# A nanobody against a methylated-DNA-[protein]-cysteine S-methyltransferase DNA binding domain-containing protein

The nanobody covered a surface of loops and neighbouring helices, offering arginines, leucines, a tryptophan and a pair of glycines. The target was a methylated-DNA-[protein]-cysteine S-methyltransferase DNA binding domain-containing protein from Alphaproteobacteria.

Target sequence: MTISDNEWHIRAEMALAVAMKNRTLITYADLAEAAAIPTPHRINKLSGWLESTMDDDHAQSMPLRAAWVISRARGGLPAPGFFIKCKELGLYDGATEGAAATAFHLNLLA

Starting nanobody: QVQLVESGGGSVQAGGSLRLSCAASGYTSSLSTLGWFRQAPGKEREGVAALLTFYGKTYYADSVKGRFTVSLDNAKNTVYLQMNSLKPEDTALYYCAATSYVTLDALIPEKYSYWGQGTQVTVSA

Predicted complex (target, then binder):
Amino acid sequence: MTISDNEWHIRAEMALAVAMKNRTLITYADLAEAAAIPTPHRINKLSGWLESTMDDDHAQSMPLRAAWVISRARGGLPAPGFFIKCKELGLYDGATEGAAATAFHLNLLA
Amino acid sequence: QVQLVESGGGSVQAGGSLRLSCAASGYTSSLSTLGWFRQAPGKEREGVAALLTFYGKTYYADSVKGRFTVSLDNAKNTVYLQMNSLKPEDTALYYCAATSYVTLDALIPEKYSYWGQGTQVTVSA
């Protein structure tokens, strides 16, 4: 982790915390913009960070903060990598889209 | 830029039914949360029913659960509020509202960006 990574990680944590407090889902694009993630590869950088938060949250028995980050192109679902990571953590054993993914995602936000 | 137009209001005796319609036009593909609100004279605007368009998840105020149903016809860009077993306490100006945000506080008026001008519902004893 570099100094510049630490700076946008902090901004991303703050922006995500605000969205969660307001009970409003945030897109990957909006979160990346709020965090001022350096180009190039902003969304890849963000996805990597979100997956690391899933490890931390799950290890501490905390709700997955990454569940609050969604894609409009996917009909309000997190990216496929979110569900793949959930499978790796033993939390979900279904497809990355469709009715099962939607039900699982909404249950995480309850 | 979104315009919302309510219709279907009117007068009905207690126990009756009405169906409200809200036609959305303009930049409607960005809308993620749709809601019905009401305001009686001298009272604050309150959430009645709402729907998250992506998930089909619905929310209802406790006072209307089991009596009111919100639904969406995507083909017509129209959200409906079916109101059954109406009571005099349901008398109010009913508003359709929408926002591009996906909010889990779907019955909170401050979360909404676009509002219709309202349709009056009057329920007589």

All structures and binding effects here are computed estimates, not measurements. Numbering is sequential along each chain rather than by an antibody scheme. Each candidate was made from the baseline, the best nanobody up to that point, and compared with it.

## CDR2 and the target's glycine pair

Y55F was predicted to be deleterious. Binder Tyr55 had hydrogen-bonded to the backbone of target Gly76 and packed against target Gly76, Thr102 and Leu106. Phenylalanine rested on target Leu25 and Gly76 without that bond, suggesting that the hydroxyl mattered. The hydrogen bond from binder Ser32 to target Arg72 also disappeared.

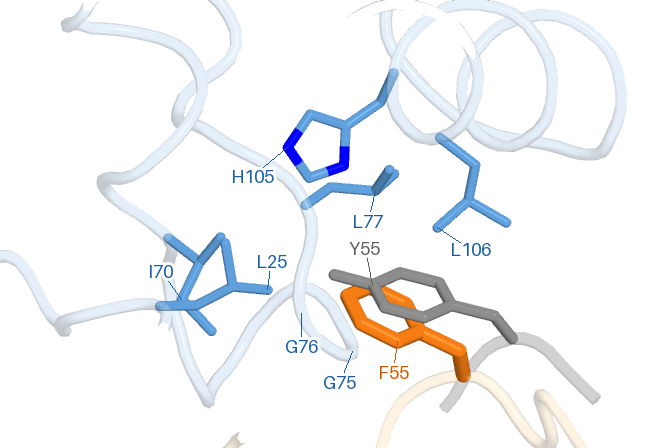
Y55F, with the old side chain gray, the new one orange, and target residues including Leu25, Gly76 and Leu106 blue. These views use one predicted model apiece and draw its polar contacts as dashes; the discussion ignores those that don't recur across predictions.

With F54Q+V102D+K111Q, the modelled interface deteriorated sharply. Binder Phe54 had covered target Gly75 and Gly76, Val102 had lain against target Leu25, and Lys111 had hydrogen-bonded to the backbone of target Asn22. No reliable binding arrangement emerged. Making hydrophobic contacts polar may have hurt, but the three effects could not be separated.

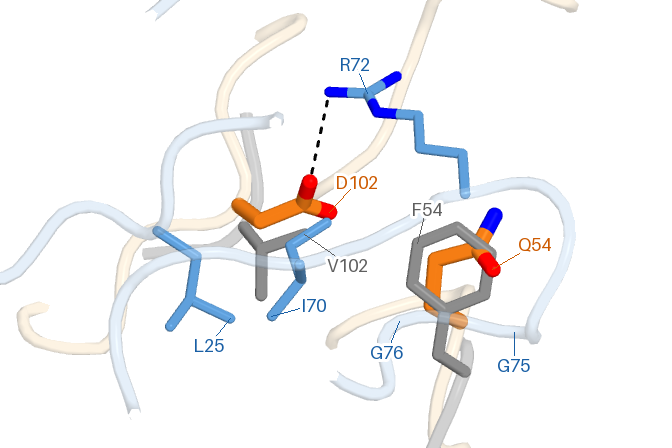
V102D and F54Q with target Leu25, Gly75 and Gly76.

Y55T was far inferior by the score. The nanobody could no longer be placed with confidence. Threonine retained a hydroxyl but was presumably too short to reach the backbone of target Gly76 or replace the ring against target Leu106.

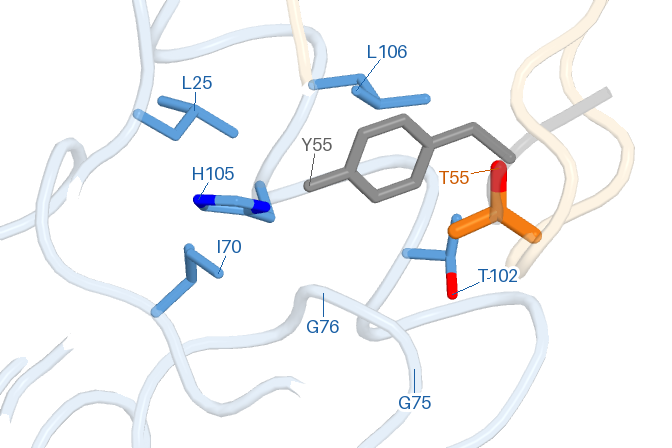
Y55T with target Gly76, Thr102 and Leu106.

F54V+Y55F+L104A was predicted to be severely damaging and left the complex uncertain. Besides altering both CDR2 contacts with the target glycines, it shortened binder Leu104, which had nestled against target Arg23, Trp68 and Leu109. Alanine would probably fill little of that space.

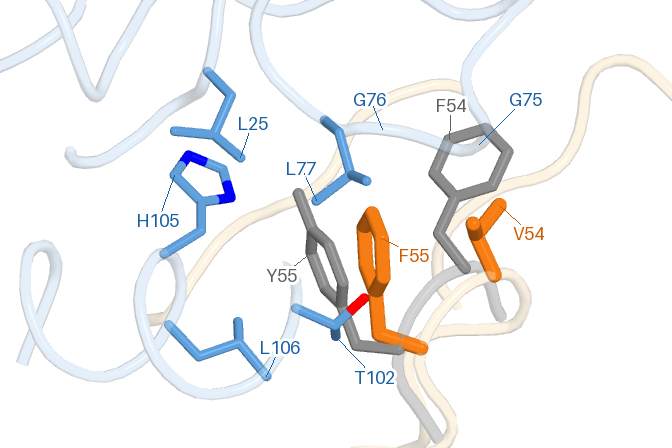
Y55F and F54V, overlaid on the baseline pose, with target Leu25, Gly75 and Gly76.

## CDR3 along the target's Asn22 to Leu25 stretch

K111T was inferior by the score. Binder Lys111 had donated a hydrogen bond to the backbone of target Asn22, whereas threonine made no lasting contact. The long, amine-tipped side chain seemed better suited to reaching that carbonyl.

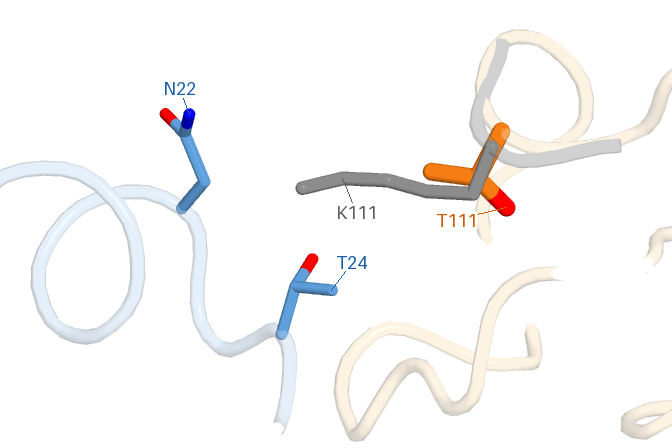
K111T with target Asn22 and Thr24.

S30Y+S100E+L104R was predicted to be strongly deleterious, with no dependable pose. Binder Ser30 had only grazed target Arg72, while Ser100 had hydrogen-bonded to it through the backbone. Placing a charge where binder Leu104 had met target Trp68 and Leu109 was one plausible cost, though it was not tested alone.

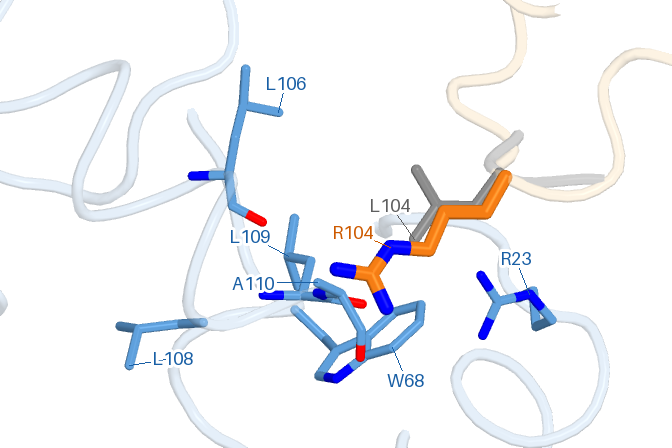
L104R, overlaid on the baseline pose, with target Arg23, Trp68 and Leu109.

With Y101K+T103D+D105E, the modelled interface improved, and this candidate became the baseline. Binder Lys101 leaned on target Thr24 as tyrosine had. Binder Asp103 gained a hydrogen bond to that residue, which threonine had merely brushed. Binder Glu105 stayed against target Arg23 but lost the aspartate's salt bridge. The new hydrogen bond may have helped, although the gain could be assigned only to the three mutations together.

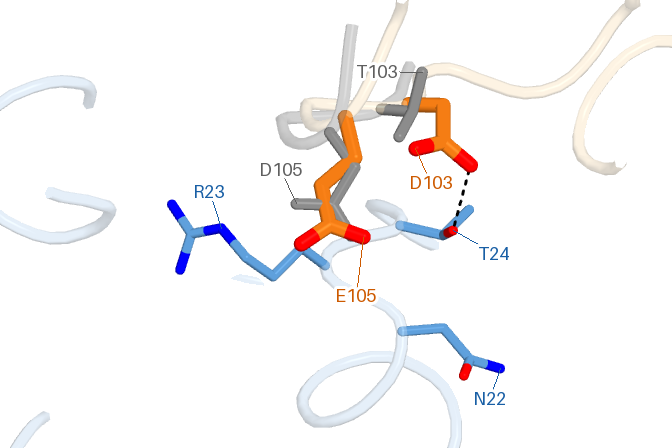
D105E and T103D with target Asn22, Arg23 and Thr24.

## Side-chain packing in CDR2 and CDR3

F54L was predicted to be beneficial and was carried into the baseline. Binder Phe54 had by then been touching target Arg72 as well as Gly75 and Gly76, and leucine kept only the glycines. Glycines leave their backbone exposed, and leucine may have fitted it more comfortably, but the contacts alone did not explain the gain.

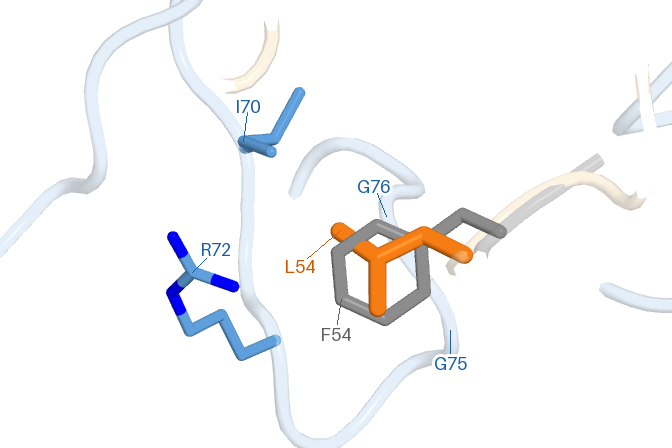
F54L with target Arg72, Gly75 and Gly76.

K101S+V102Y+E105R was far inferior by the score, and its placement was unreliable. Binder Val102 had both packed against target Leu25 and shared a backbone hydrogen bond with it, an arrangement tyrosine might crowd. Serine offered less to lay against target Thr24, and arginine brought a like charge toward target Arg23.

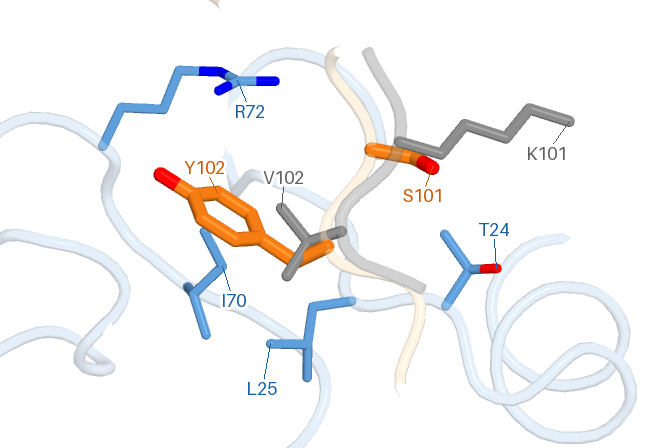
V102Y and K101S with target Thr24 and Leu25.

E105D was predicted to be neutral, so the baseline kept Glu105. Aspartate preserved the packing against target Arg23 and restored the salt bridge. That bridge apparently added little, as often happens where water competes for charged groups.

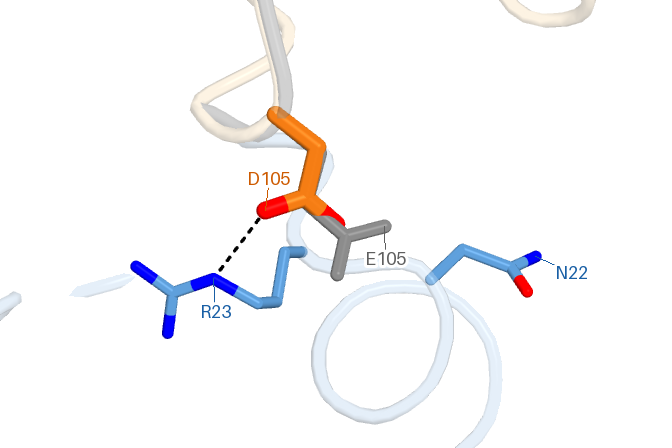
E105D with target Asn22 and Arg23.

L54K+Y55A+L104G made the modelled interface deteriorate greatly, leaving no trustworthy complex. It put a charge beside the target glycines, removed the ring that now lay on target Leu25, Gly76 and Leu106, and stripped away the side chain facing target Trp68 and Leu109. Lost hydrophobic packing was a likely cause.

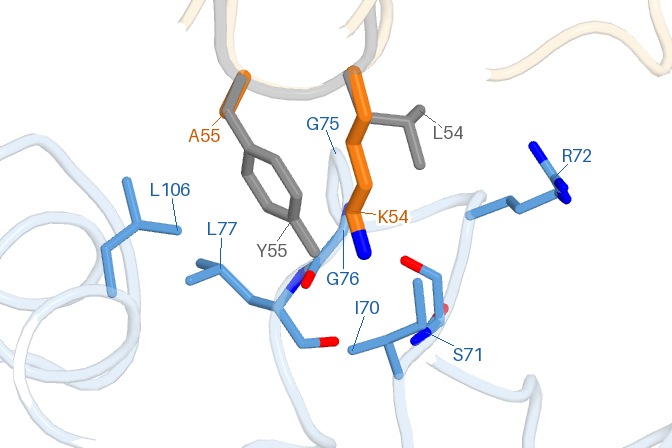
Y55A and L54K, overlaid on the baseline pose, with target Gly75, Gly76 and Leu106.

Y55G+K57R+S100Y was predicted to be highly damaging, and the nanobody's position became uncertain. Binder Lys57 had made no persistent contact, and Ser100 had engaged target Arg72 through its backbone. Losing binder Tyr55 was the readiest explanation, given the single mutations there, but the other changes may have contributed.

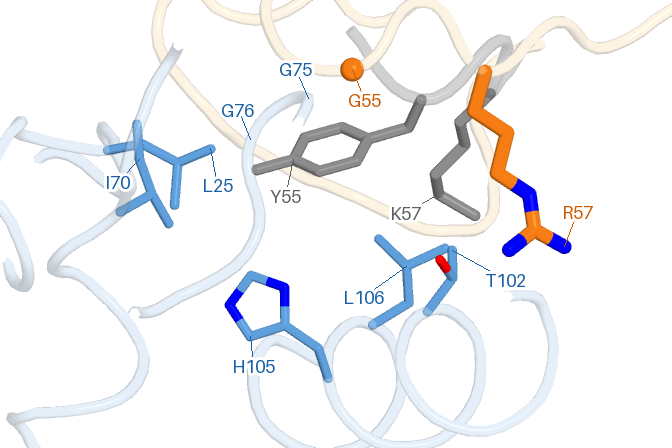
Y55G and K57R with target Leu25, Gly76 and Leu106.

## Around the target's Arg72 to Gly76 loop

By the score, L54V was far inferior. Binder Leu54 had spanned target Gly75 and Gly76, while valine reached only Gly76. Hydrophobicity alone thus seemed insufficient: the shorter side chain, branched close to its backbone, probably could not cover the patch.

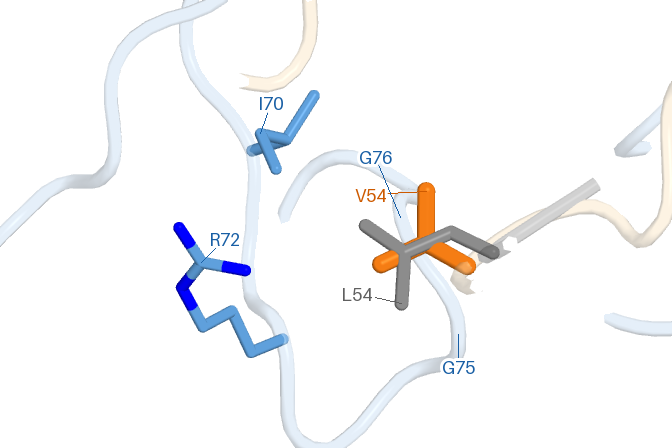
L54V with target Ile70, Gly75 and Gly76.

S32E+L54Y+D103E was predicted to be deleterious. In CDR1, binder Glu32 replaced serine's hydrogen bond to target Arg72 with a salt bridge. Binder Glu103 kept the hydrogen bond to target Thr24 and added packing, while Tyr54 touched target Gly75 but lost Gly76. Incomplete coverage of the glycines may have outweighed the new contacts, though no mutation was isolated.

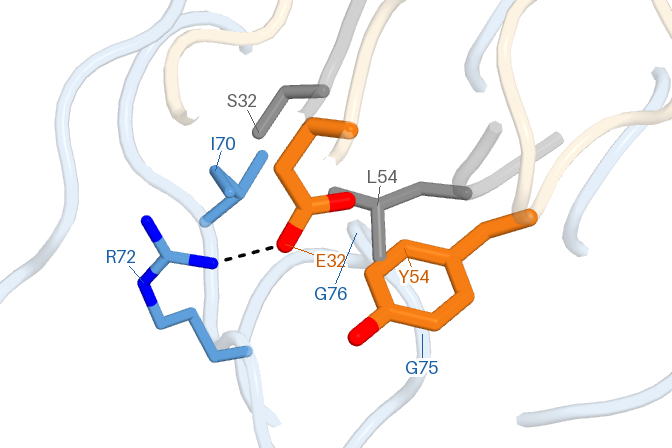
L54Y and S32E with target Arg72, Gly75 and Gly76.

Under S32V+Y55Q+V102N, the modelled interface deteriorated severely, and no credible pose remained. Valine lacked the hydroxyl of binder Ser32, which had hydrogen-bonded to target Arg72. The two amides were presumably poor substitutes for binder Tyr55 and Val102 around the nonpolar target Leu25.

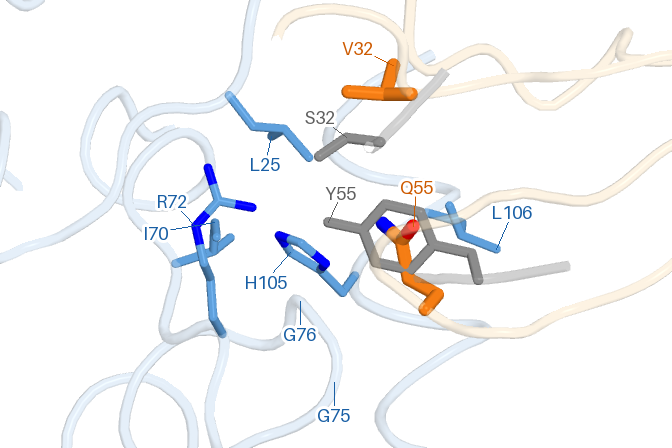
Y55Q and S32V with target Leu25, Arg72 and Gly76.

## Contacts with the target's helices

K111Q was predicted to be strongly deleterious, and the complex could not be modelled reliably. Glutamine can donate hydrogen bonds, yet it did not stand in for binder Lys111 at the backbone of target Asn22. Lysine's reach or charge probably mattered, but the contacts did not explain why glutamine cost more than threonine had on the earlier baseline.

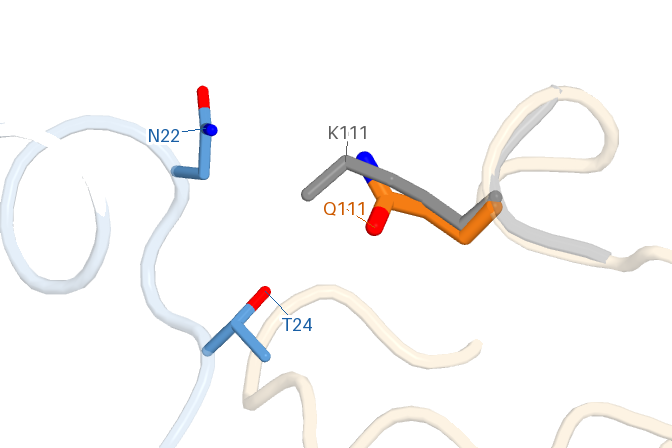
K111Q, overlaid on the baseline pose, with target Asn22 and Thr24.

Y55E+D103Y+L104F was greatly inferior by the score and gave no convincing placement. It swapped the ring near target Leu106 for a charge, removed the carboxylate bonded to target Thr24, and enlarged the side chain against target Trp68. Any of these could have disturbed the fit.

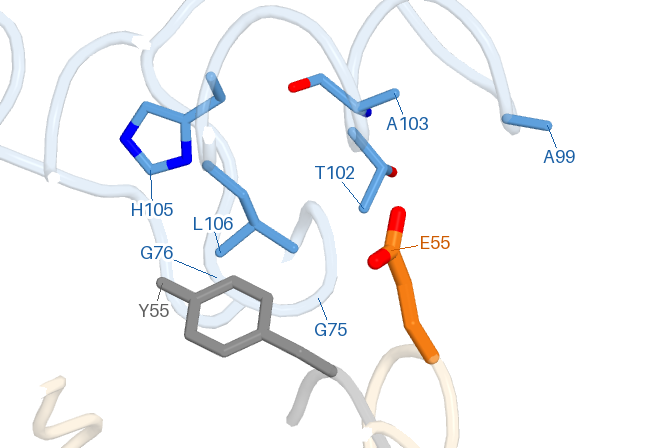
Y55E with target Gly76, Thr102 and Leu106.

## The whole interface

The best design carried F54L+Y101K+T103D+D105E. It was far superior to the starting nanobody by the score, and its interface was predicted with confidence.

Final nanobody: QVQLVESGGGSVQAGGSLRLSCAASGYTSSLSTLGWFRQAPGKEREGVAALLTLYGKTYYADSVKGRFTVSLDNAKNTVYLQMNSLKPEDTALYYCAATSKVDLEALIPEKYSYWGQGTQVTVSA

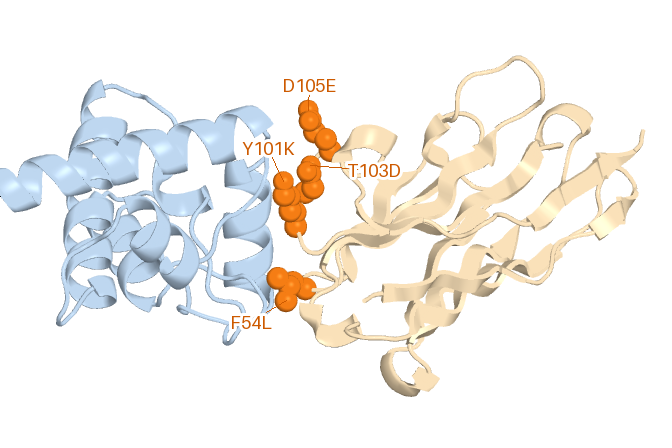
The final complex, with the target pale blue, the binder pale orange, and side chains that differ from the start as orange spheres.

In CDR2, the predictions favored leucine at binder position 54, covering target Gly75 and Gly76, and tyrosine at 55, combining ring packing with a hydrogen bond to the target backbone. In CDR3, they favored keeping Val102 and Leu104, whose backbones paired with target Leu25 and Arg23 while their aliphatic side chains met target Leu25, Trp68 and Leu109. Neither was mutated alone, so those preferences were less certain.

Around this core, the favored polar contacts were binder Lys111 to target Asn22, binder Asp103 to target Thr24, and binder Ser32 and Ser100 to target Arg72. Either acidic residue was tolerated at binder position 105. The predictions argued against valine at 54, replacing Tyr55 or Lys111, and combinations that put charged, polar, tiny or aromatic residues at 102 or 104.